Q: A glutamate on a helix of the target takes hydrogen bonds from both a serine and a tryptophan of my antibody Fv. The target is (4S)-4-hydroxy-5-phosphonooxypentane-2,3-dione isomerase from Klebsiella pneumoniae.

Target sequence: MNVTLVEINIKPERVDEFLEVFRANHEGALREPGNLRFDVLQDPEVKTRFFIYEAYKDDEAVLAHKKTPHYLACVEKLEEMMSQPRQKRSFIGLLPQV

Starting Fv: VH: QVQLQESGPGLVKPSETLSLTCTVSGFISEDNSDHWVRQAPGKGLEWLGVIWKFGVTAYNTPFTSRLTISVDTSKNQFSLKLSSVTAADTAVYYCARADSSAFSHWGQGTLVTVSS VL: EIVLTQSPDFQSVTPKEKVTITCRASQSVRRFLHWYQQKPDQSPKLLIKHATELHSGIPSRFSGSGSGTDFTLTINSLEAEDAATYYCQQSWSAPYTFGQGTKLEIK

Co-folded model of the target and the binder:
Amino acid sequence: MNVTLVEINIKPERVDEFLEVFRANHEGALREPGNLRFDVLQDPEVKTRFFIYEAYKDDEAVLAHKKTPHYLACVEKLEEMMSQPRQKRSFIGLLPQV
Amino acid sequence: QVQLQESGPGLVKPSETLSLTCTVSGFISEDNSDHWVRQAPGKGLEWLGVIWKFGVTAYNTPFTSRLTISVDTSKNQFSLKLSSVTAADTAVYYCARADSSAFSHWGQGTLVTVSS
Amino acid sequence: EIVLTQSPDFQSVTPKEKVTITCRASQSVRRFLHWYQQKPDQSPKLLIKHATELHSGIPSRFSGSGSGTDFTLTINSLEAEDAATYYCQQSWSAPYTFGQGTKLEIK
Repeated sequence: MNVTLVEINIKPERVDEFLEVFRANHEGALREPGNLRFDVLQDPEVKTRFFIYEAYKDDEAVLAHKKTPHYLACVEKLEEMMSQPRQKRSFIGLLPQV
Repeated sequence: QVQLQESGPGLVKPSETLSLTCTVSGFISEDNSDHWVRQAPGKGLEWLGVIWKFGVTAYNTPFTSRLTISVDTSKNQFSLKLSSVTAADTAVYYCARADSSAFSHWGQGTLVTVSS
Repeated sequence: EIVLTQSPDFQSVTPKEKVTITCRASQSVRRFLHWYQQKPDQSPKLLIKHATELHSGIPSRFSGSGSGTDFTLTINSLEAEDAATYYCQQSWSAPYTFGQGTKLEIK
């Protein structure tokens, strides 16, 4: 299981748009055969800071996600909204077993 | 710094395939997208479709059966093929590059006339 | 499909005056609305991106405002070189769409 935690920092004036920008990517991701999870999270104390917690069956499923219109359109929209580049950490998912 | 240039035949016969190429020079961000837009004489702008990295595309609804956009990364080119053309496809065709989904760079445009 | 309706279709204005052009979207496009200038026989040129952000190299007499469904392009103190057709465009949802255009003439 391939797990990624993505930190996304948004310009203050664009925070209200974040969930709507990610809705299409979230819905699209959940329809992908290789997707196991796609959670959109906001830091309760730093309202401009968001996290995406995503899990895929394997590396091939991660690559398939990155080759979708819903992913590519989402990333392109984010470019002007972000205050800094996205920060990604990858993990091997041990539990739950899938 | 980024420059786009359309190339291809200016005259295409009805029922044939219109084929254009856009050559891109200058630095390219991984998060850019490339687009085809056309403008019929005396009319407004019409979005045709987009190509992202890995050759992923999306097309405007009326064109989904006739339009193919492709990329050749070794030549820094992306292409348009529009099949079964009619006089209604006569237009100036632009290639454009989007930065954060805004069309920040445009080619000079090329007129394609569909005529017998 | 998201329809963008510009107003006015055509306007003749005196140099040095302030001009406003509106764009109304049939659905919310958030701030994913952009403005372009097109002079005769030229390619469109990006003026304003994401509703309010002036593109690099564009004179400060141009500004944009709005979000959601109602947007405005403002040109303060018009110059002769501003005679052109102006388009709004949304990039919120494919198919991406343009407004019908607003032609400005300066007299």

How should I read the trials?

A: The structures and outcomes are all predictions, so experiments might show something else. Each trial is compared with the template, the best design so far. Binder residues are marked VH or VL and numbered sequentially along each chain.

Q: What do VH W52Y and S100A together do to complex formation?

A: They are predicted to disfavour it. VH Trp52 lies against target Pro69, Leu72 and Ala73 and hydrogen-bonds to Glu76, the glutamate you describe. The smaller tyrosine keeps only Leu72, while VH Ala100 loses serine's hydrogen bonding to target Glu79. Either substitution could be responsible.

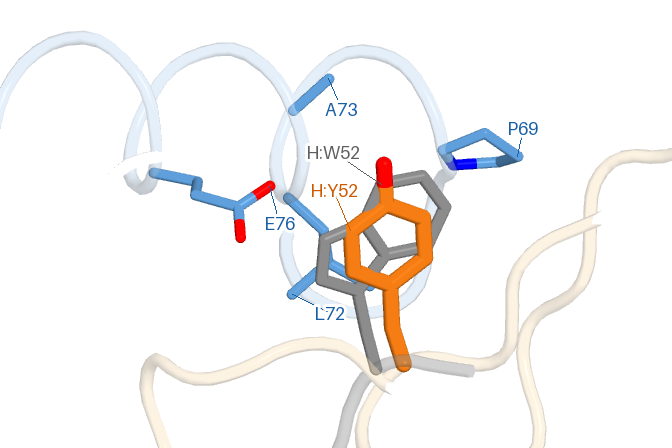
VH W52Y, old side chain gray and new orange, with target Pro69, Leu72, Ala73 and Glu76 in blue. The close-ups each come from a single predicted structure, whose polar contacts are dashed; the text goes by what most predictions agree on, which may be fewer bonds.

Q: Could VH F54Y cost the binder some grip?

A: No, the predicted grip stays about as before. Either ring rests against target Lys67, and the added hydroxyl finds no evident partner.

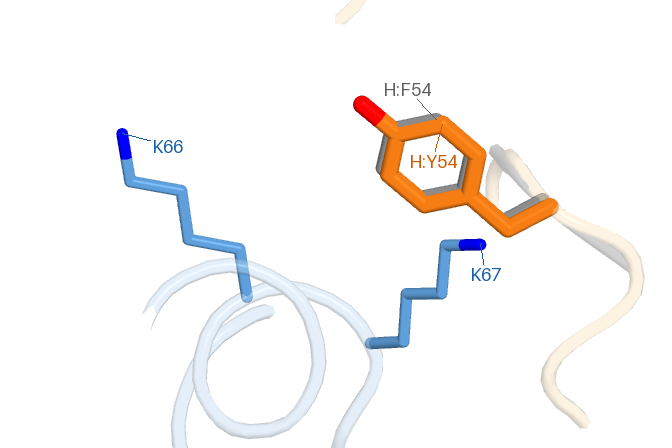
VH F54Y with target Lys66 and Lys67.

Q: Does VH S100A alone reduce affinity?

A: Yes, predicted affinity decreases. VH Ser100 hydrogen-bonds to target Glu79 and touches Glu80, whereas alanine only grazes them. This acidic patch seems to suit a hydroxyl donor.

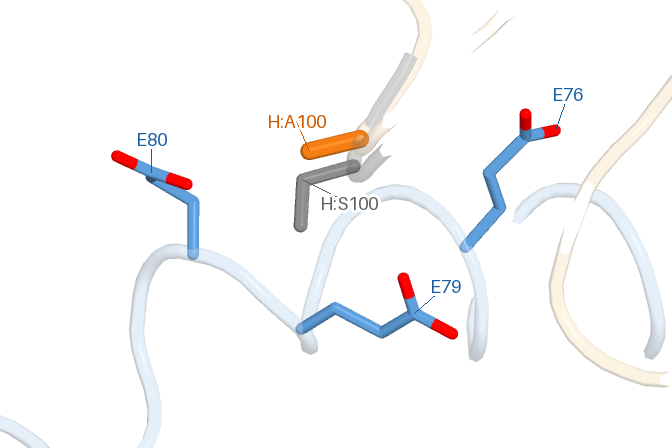
VH S100A with target Glu76, Glu79 and Glu80.

Q: Is VH W52Y with S101T worth synthesizing for tighter binding?

A: No, the predictions suggest it probably binds worse. VH Thr101 adds contact with target Lys77, but VH Tyr52 again gives up target Pro69, Ala73 and Glu76. That casts suspicion on losing the indole, without isolating it.

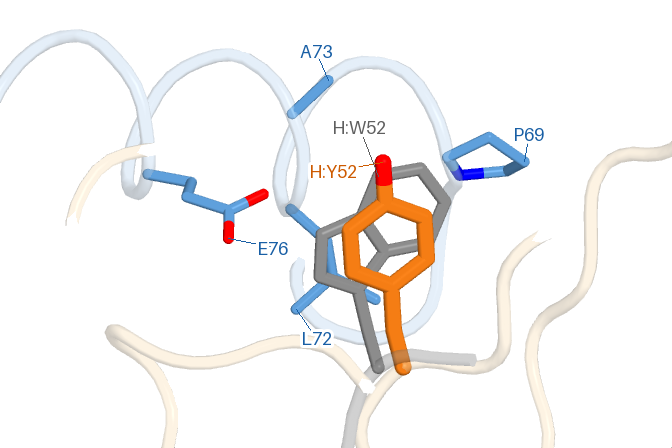
VH W52Y with target Pro69, Leu72, Ala73 and Glu76.

Q: Is VL R30F worth pursuing?

A: Not for binding on this template, where the prediction is about unchanged. Phenylalanine loses arginine's salt bridge to target Glu20 but still lies against Glu17 and Glu20, so the charge appears dispensable.

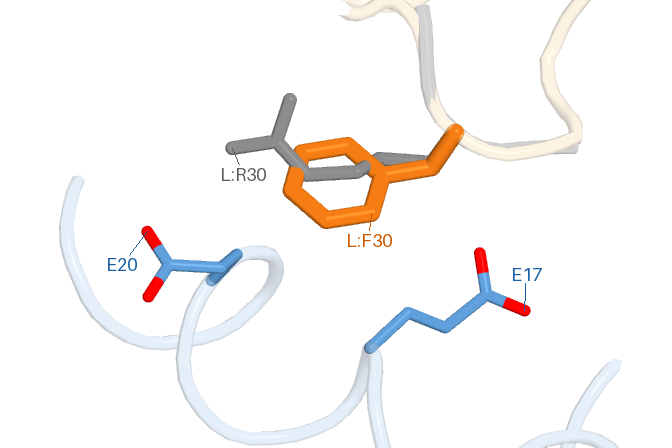
VL R30F with target Glu17 and Glu20.

Q: Explain what VL R31D and K49H do to binding.

A: They are predicted to impair it. VL Arg31 sits against target Arg14 and Glu17, and VL Lys49 forms a salt bridge with target Glu80. The variant docks differently, with VL Asp31 pairing with target Arg89 and VL His49 lacking a stable partner.

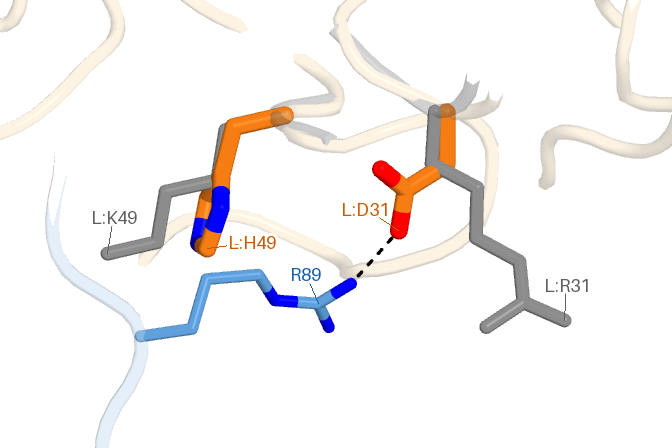
VL R31D and K49H with target Arg89, the old binder overlaid on the new pose.

Q: Predict the effect of VL F32Y on complex formation.

A: It is predicted to be disfavoured. Tyrosine keeps the ring's contacts with target Val21 and Lys77 and adds a hydrogen bond to Glu17. However, VL His50 and Glu53 lose touch with target Glu80, and such shifts may outweigh the gain.

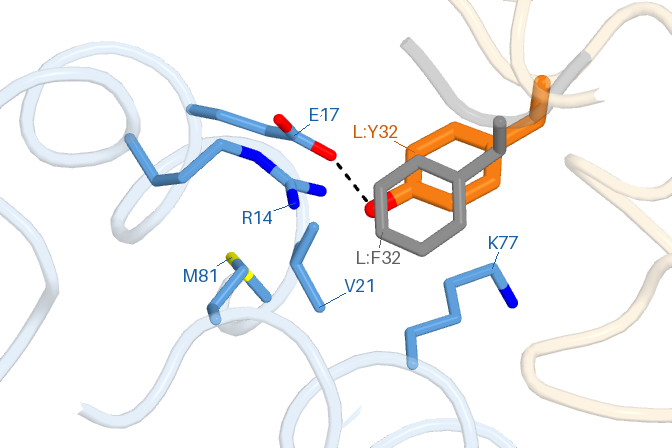
VL F32Y with target Arg14, Glu17, Val21, Lys77 and Met81.

Q: Could VH W52V with VL R31H loosen the grip?

A: Yes, the modelled grip loosens greatly. The complex has no reliable arrangement, so new contacts cannot be read. Valine is probably too small to cover the helix as tryptophan does, though histidine may contribute.

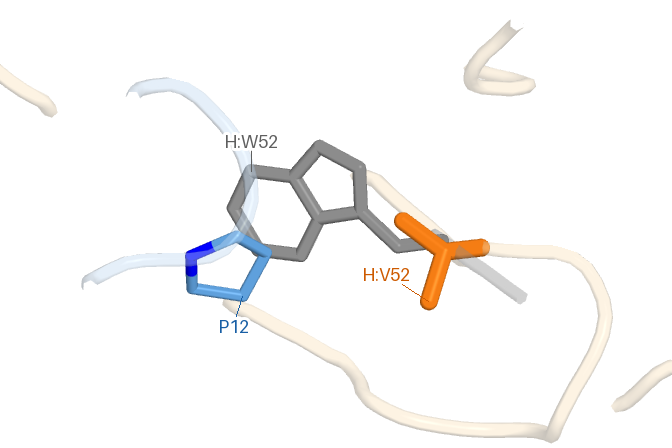
VH W52V with target Pro12, the old binder overlaid on the new pose.

Q: Do VH S33R and D99K reduce affinity?

A: No, computed affinity seems steady. VH Arg33 trades serine's hydrogen bond to target Glu76 for packing there and a salt bridge to Glu79. VH position 99 hardly engages the target either way. Extra positive charge brings no evident net gain.

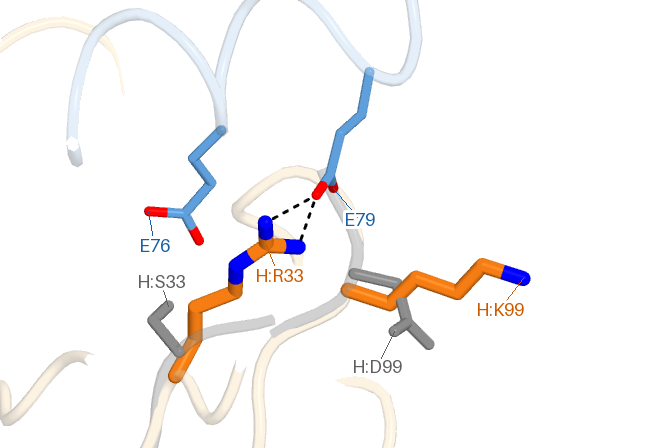
VH S33R and D99K with target Glu76 and Glu79.

Q: Is VH D31G worth synthesizing for tighter binding?

A: No, it is expected to bind far worse on this template. VH Asp31 sits close to target Glu79, so removing its charge looks helpful, yet the variant cannot be placed with confidence. The contacts don't explain this.

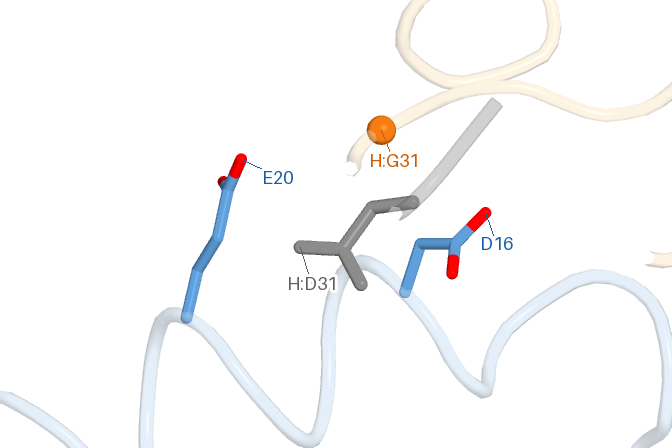
VH D31G with target Asp16 and Glu20, the old binder overlaid on the new pose.

Q: Is VH W52L with VL E53Y worth pursuing?

A: No, predicted binding is far worse, with no trustworthy pose. Tyrosine removes a like charge near target Glu80, but leucine cannot supply tryptophan's broad face or its hydrogen bond to target Glu76. Their separate effects are unknown.

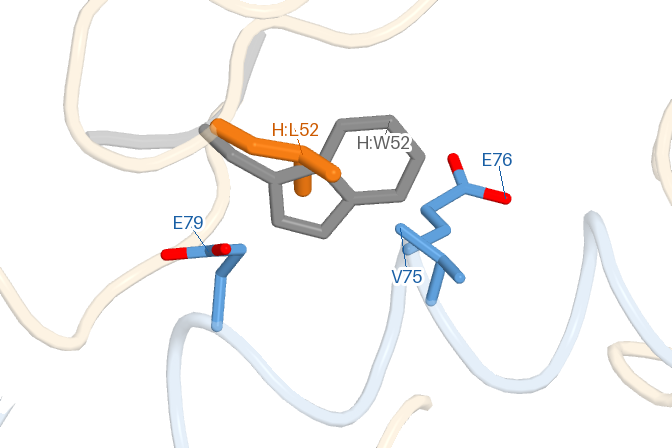
VH W52L with target Val75, Glu76 and Glu79, the old binder overlaid on the new pose.

Q: What does VL R30N do to binding?

A: It leaves predicted binding about unchanged. A hydrogen bond replaces the salt bridge to target Glu20, again suggesting a tolerant position.

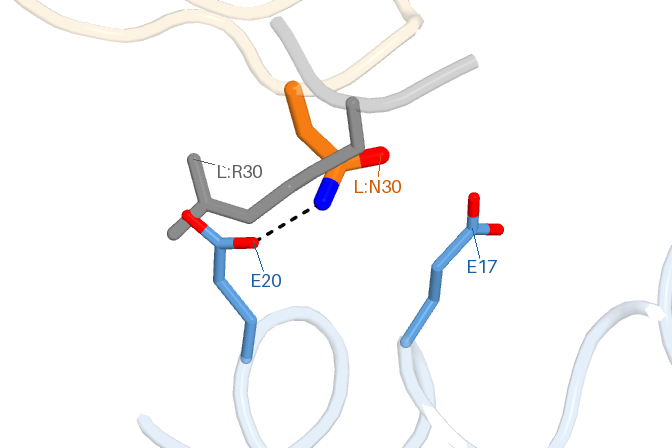
VL R30N with target Glu17 and Glu20.

Q: How does VH K53L affect complex formation?

A: It is predicted to favour it, and this variant replaces the starting design as the template. Lysine rests on target Leu72, which leucine only brushes, while VH Glu30 gains contacts with target Tyr71 and Val75, hydrogen-bonding to the tyrosine. The benefit may be indirect, although those contacts also appear with VH W52Y and S101T, so they guarantee nothing.

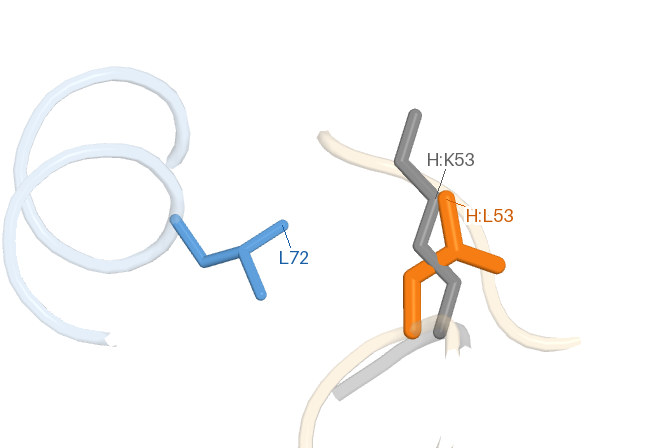
VH K53L with target Leu72.

Q: Could VH F54Y with VL R30F cost some grip?

A: No, the predicted grip tightens, and both join the template. VH Tyr54 keeps the template's contacts with target Lys66 and Lys67. VL Phe30 covers target Glu17 and Glu20 without the salt bridge, and VL Trp92 gains packing against target Lys77. Each substitution alone is neutral in the starting design, so the gain may depend on their pairing or on VH Leu53.

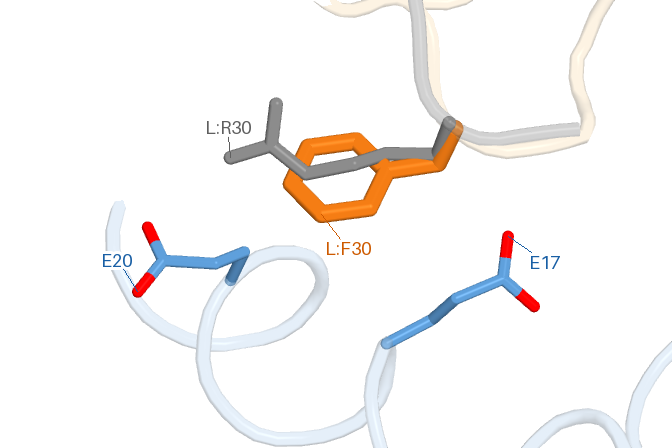
VL R30F with target Glu17 and Glu20.

Q: Does VH N32D reduce affinity?

A: Yes, computed affinity falls. Both side chains only skim target Glu76, but aspartate brings negative charge near it, which may be repulsive. Farther off, VL Arg31 loses its hold on target Glu17.

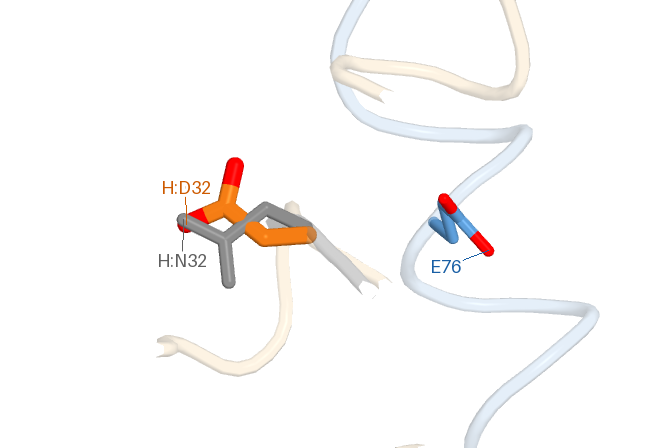
VH N32D with target Glu76.

Q: Is VH V56K worth synthesizing for tighter binding?

A: No, it is expected to bind far worse, and no dependable pose emerges. VH Val56 nestles against target Lys67, Pro69 and Leu72. A long, positive side chain plausibly suits neither that nonpolar surface nor the neighbouring lysine.

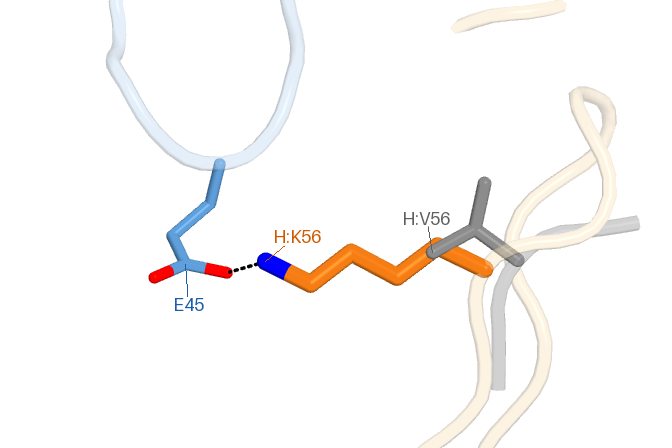
VH V56K with target Glu45, the old binder overlaid on the new pose.

Q: Is VH D31G with S101G worth pursuing?

A: Yes, it is predicted to bind better, and both enter the template. VH Gly31 removes the like charge beside target Glu79, and VH Gly101 keeps the backbone hydrogen bond to target Glu76. VH Ser100 gains hydrogen bonds to the target backbone at Glu76 and Glu80, perhaps because its loop settles differently. Since D31G alone fares far worse in the starting design, its effect seems to depend on S101G or the other retained substitutions.

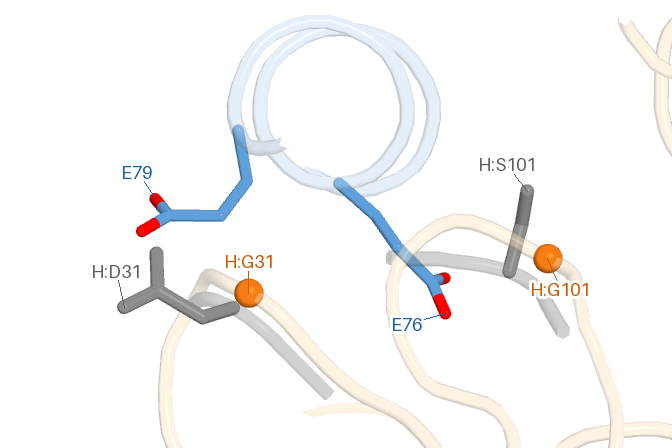
VH D31G and S101G with target Glu76 and Glu79.

Q: Which design is best overall?

A: The one carrying VH D31G, K53L, F54Y and S101G with VL R30F. It is predicted to bind far better than the start, with a confidently modelled interface.

Its sequence: VH: QVQLQESGPGLVKPSETLSLTCTVSGFISEGNSDHWVRQAPGKGLEWLGVIWLYGVTAYNTPFTSRLTISVDTSKNQFSLKLSSVTAADTAVYYCARADSGAFSHWGQGTLVTVSS VL: EIVLTQSPDFQSVTPKEKVTITCRASQSVFRFLHWYQQKPDQSPKLLIKHATELHSGIPSRFSGSGSGTDFTLTINSLEAEDAATYYCQQSWSAPYTFGQGTKLEIK

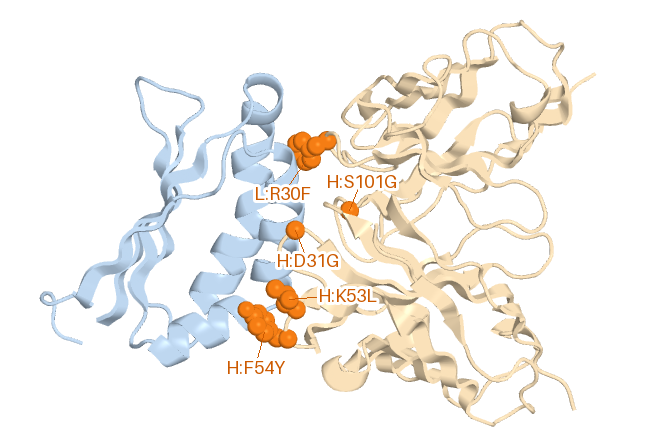
The whole final complex, target pale blue and binder pale orange, with side chains that differ from the start as orange spheres.

Q: What does this target want from a binder?

A: The predictions favour nonpolar cover over target Pro69 and Leu72, from a broad VH Trp52 and a compact VH Val56. Around target Glu76 they favour hydrogen-bond donors: that same indole, VH Ser33 and VH Ser100. In the best design, VH Glu30 also hydrogen-bonds to target Tyr71 and pairs with Arg86, while aromatic VL Phe32 and Trp92 cover target Val21 and Lys77. VL position 30 accepts varied side chains.

They argue against lysine at VH 56, aspartate at VH 32, alanine at VH 100 and tyrosine at VL 32. Replacing VH Trp52, VL Arg31 or VL Lys49 also looks risky, though that evidence comes only from paired substitutions. Finally, they favour keeping VH Leu53, Tyr54, Gly31 and Gly101 together with VL Phe30, since several of these bring no predicted benefit alone.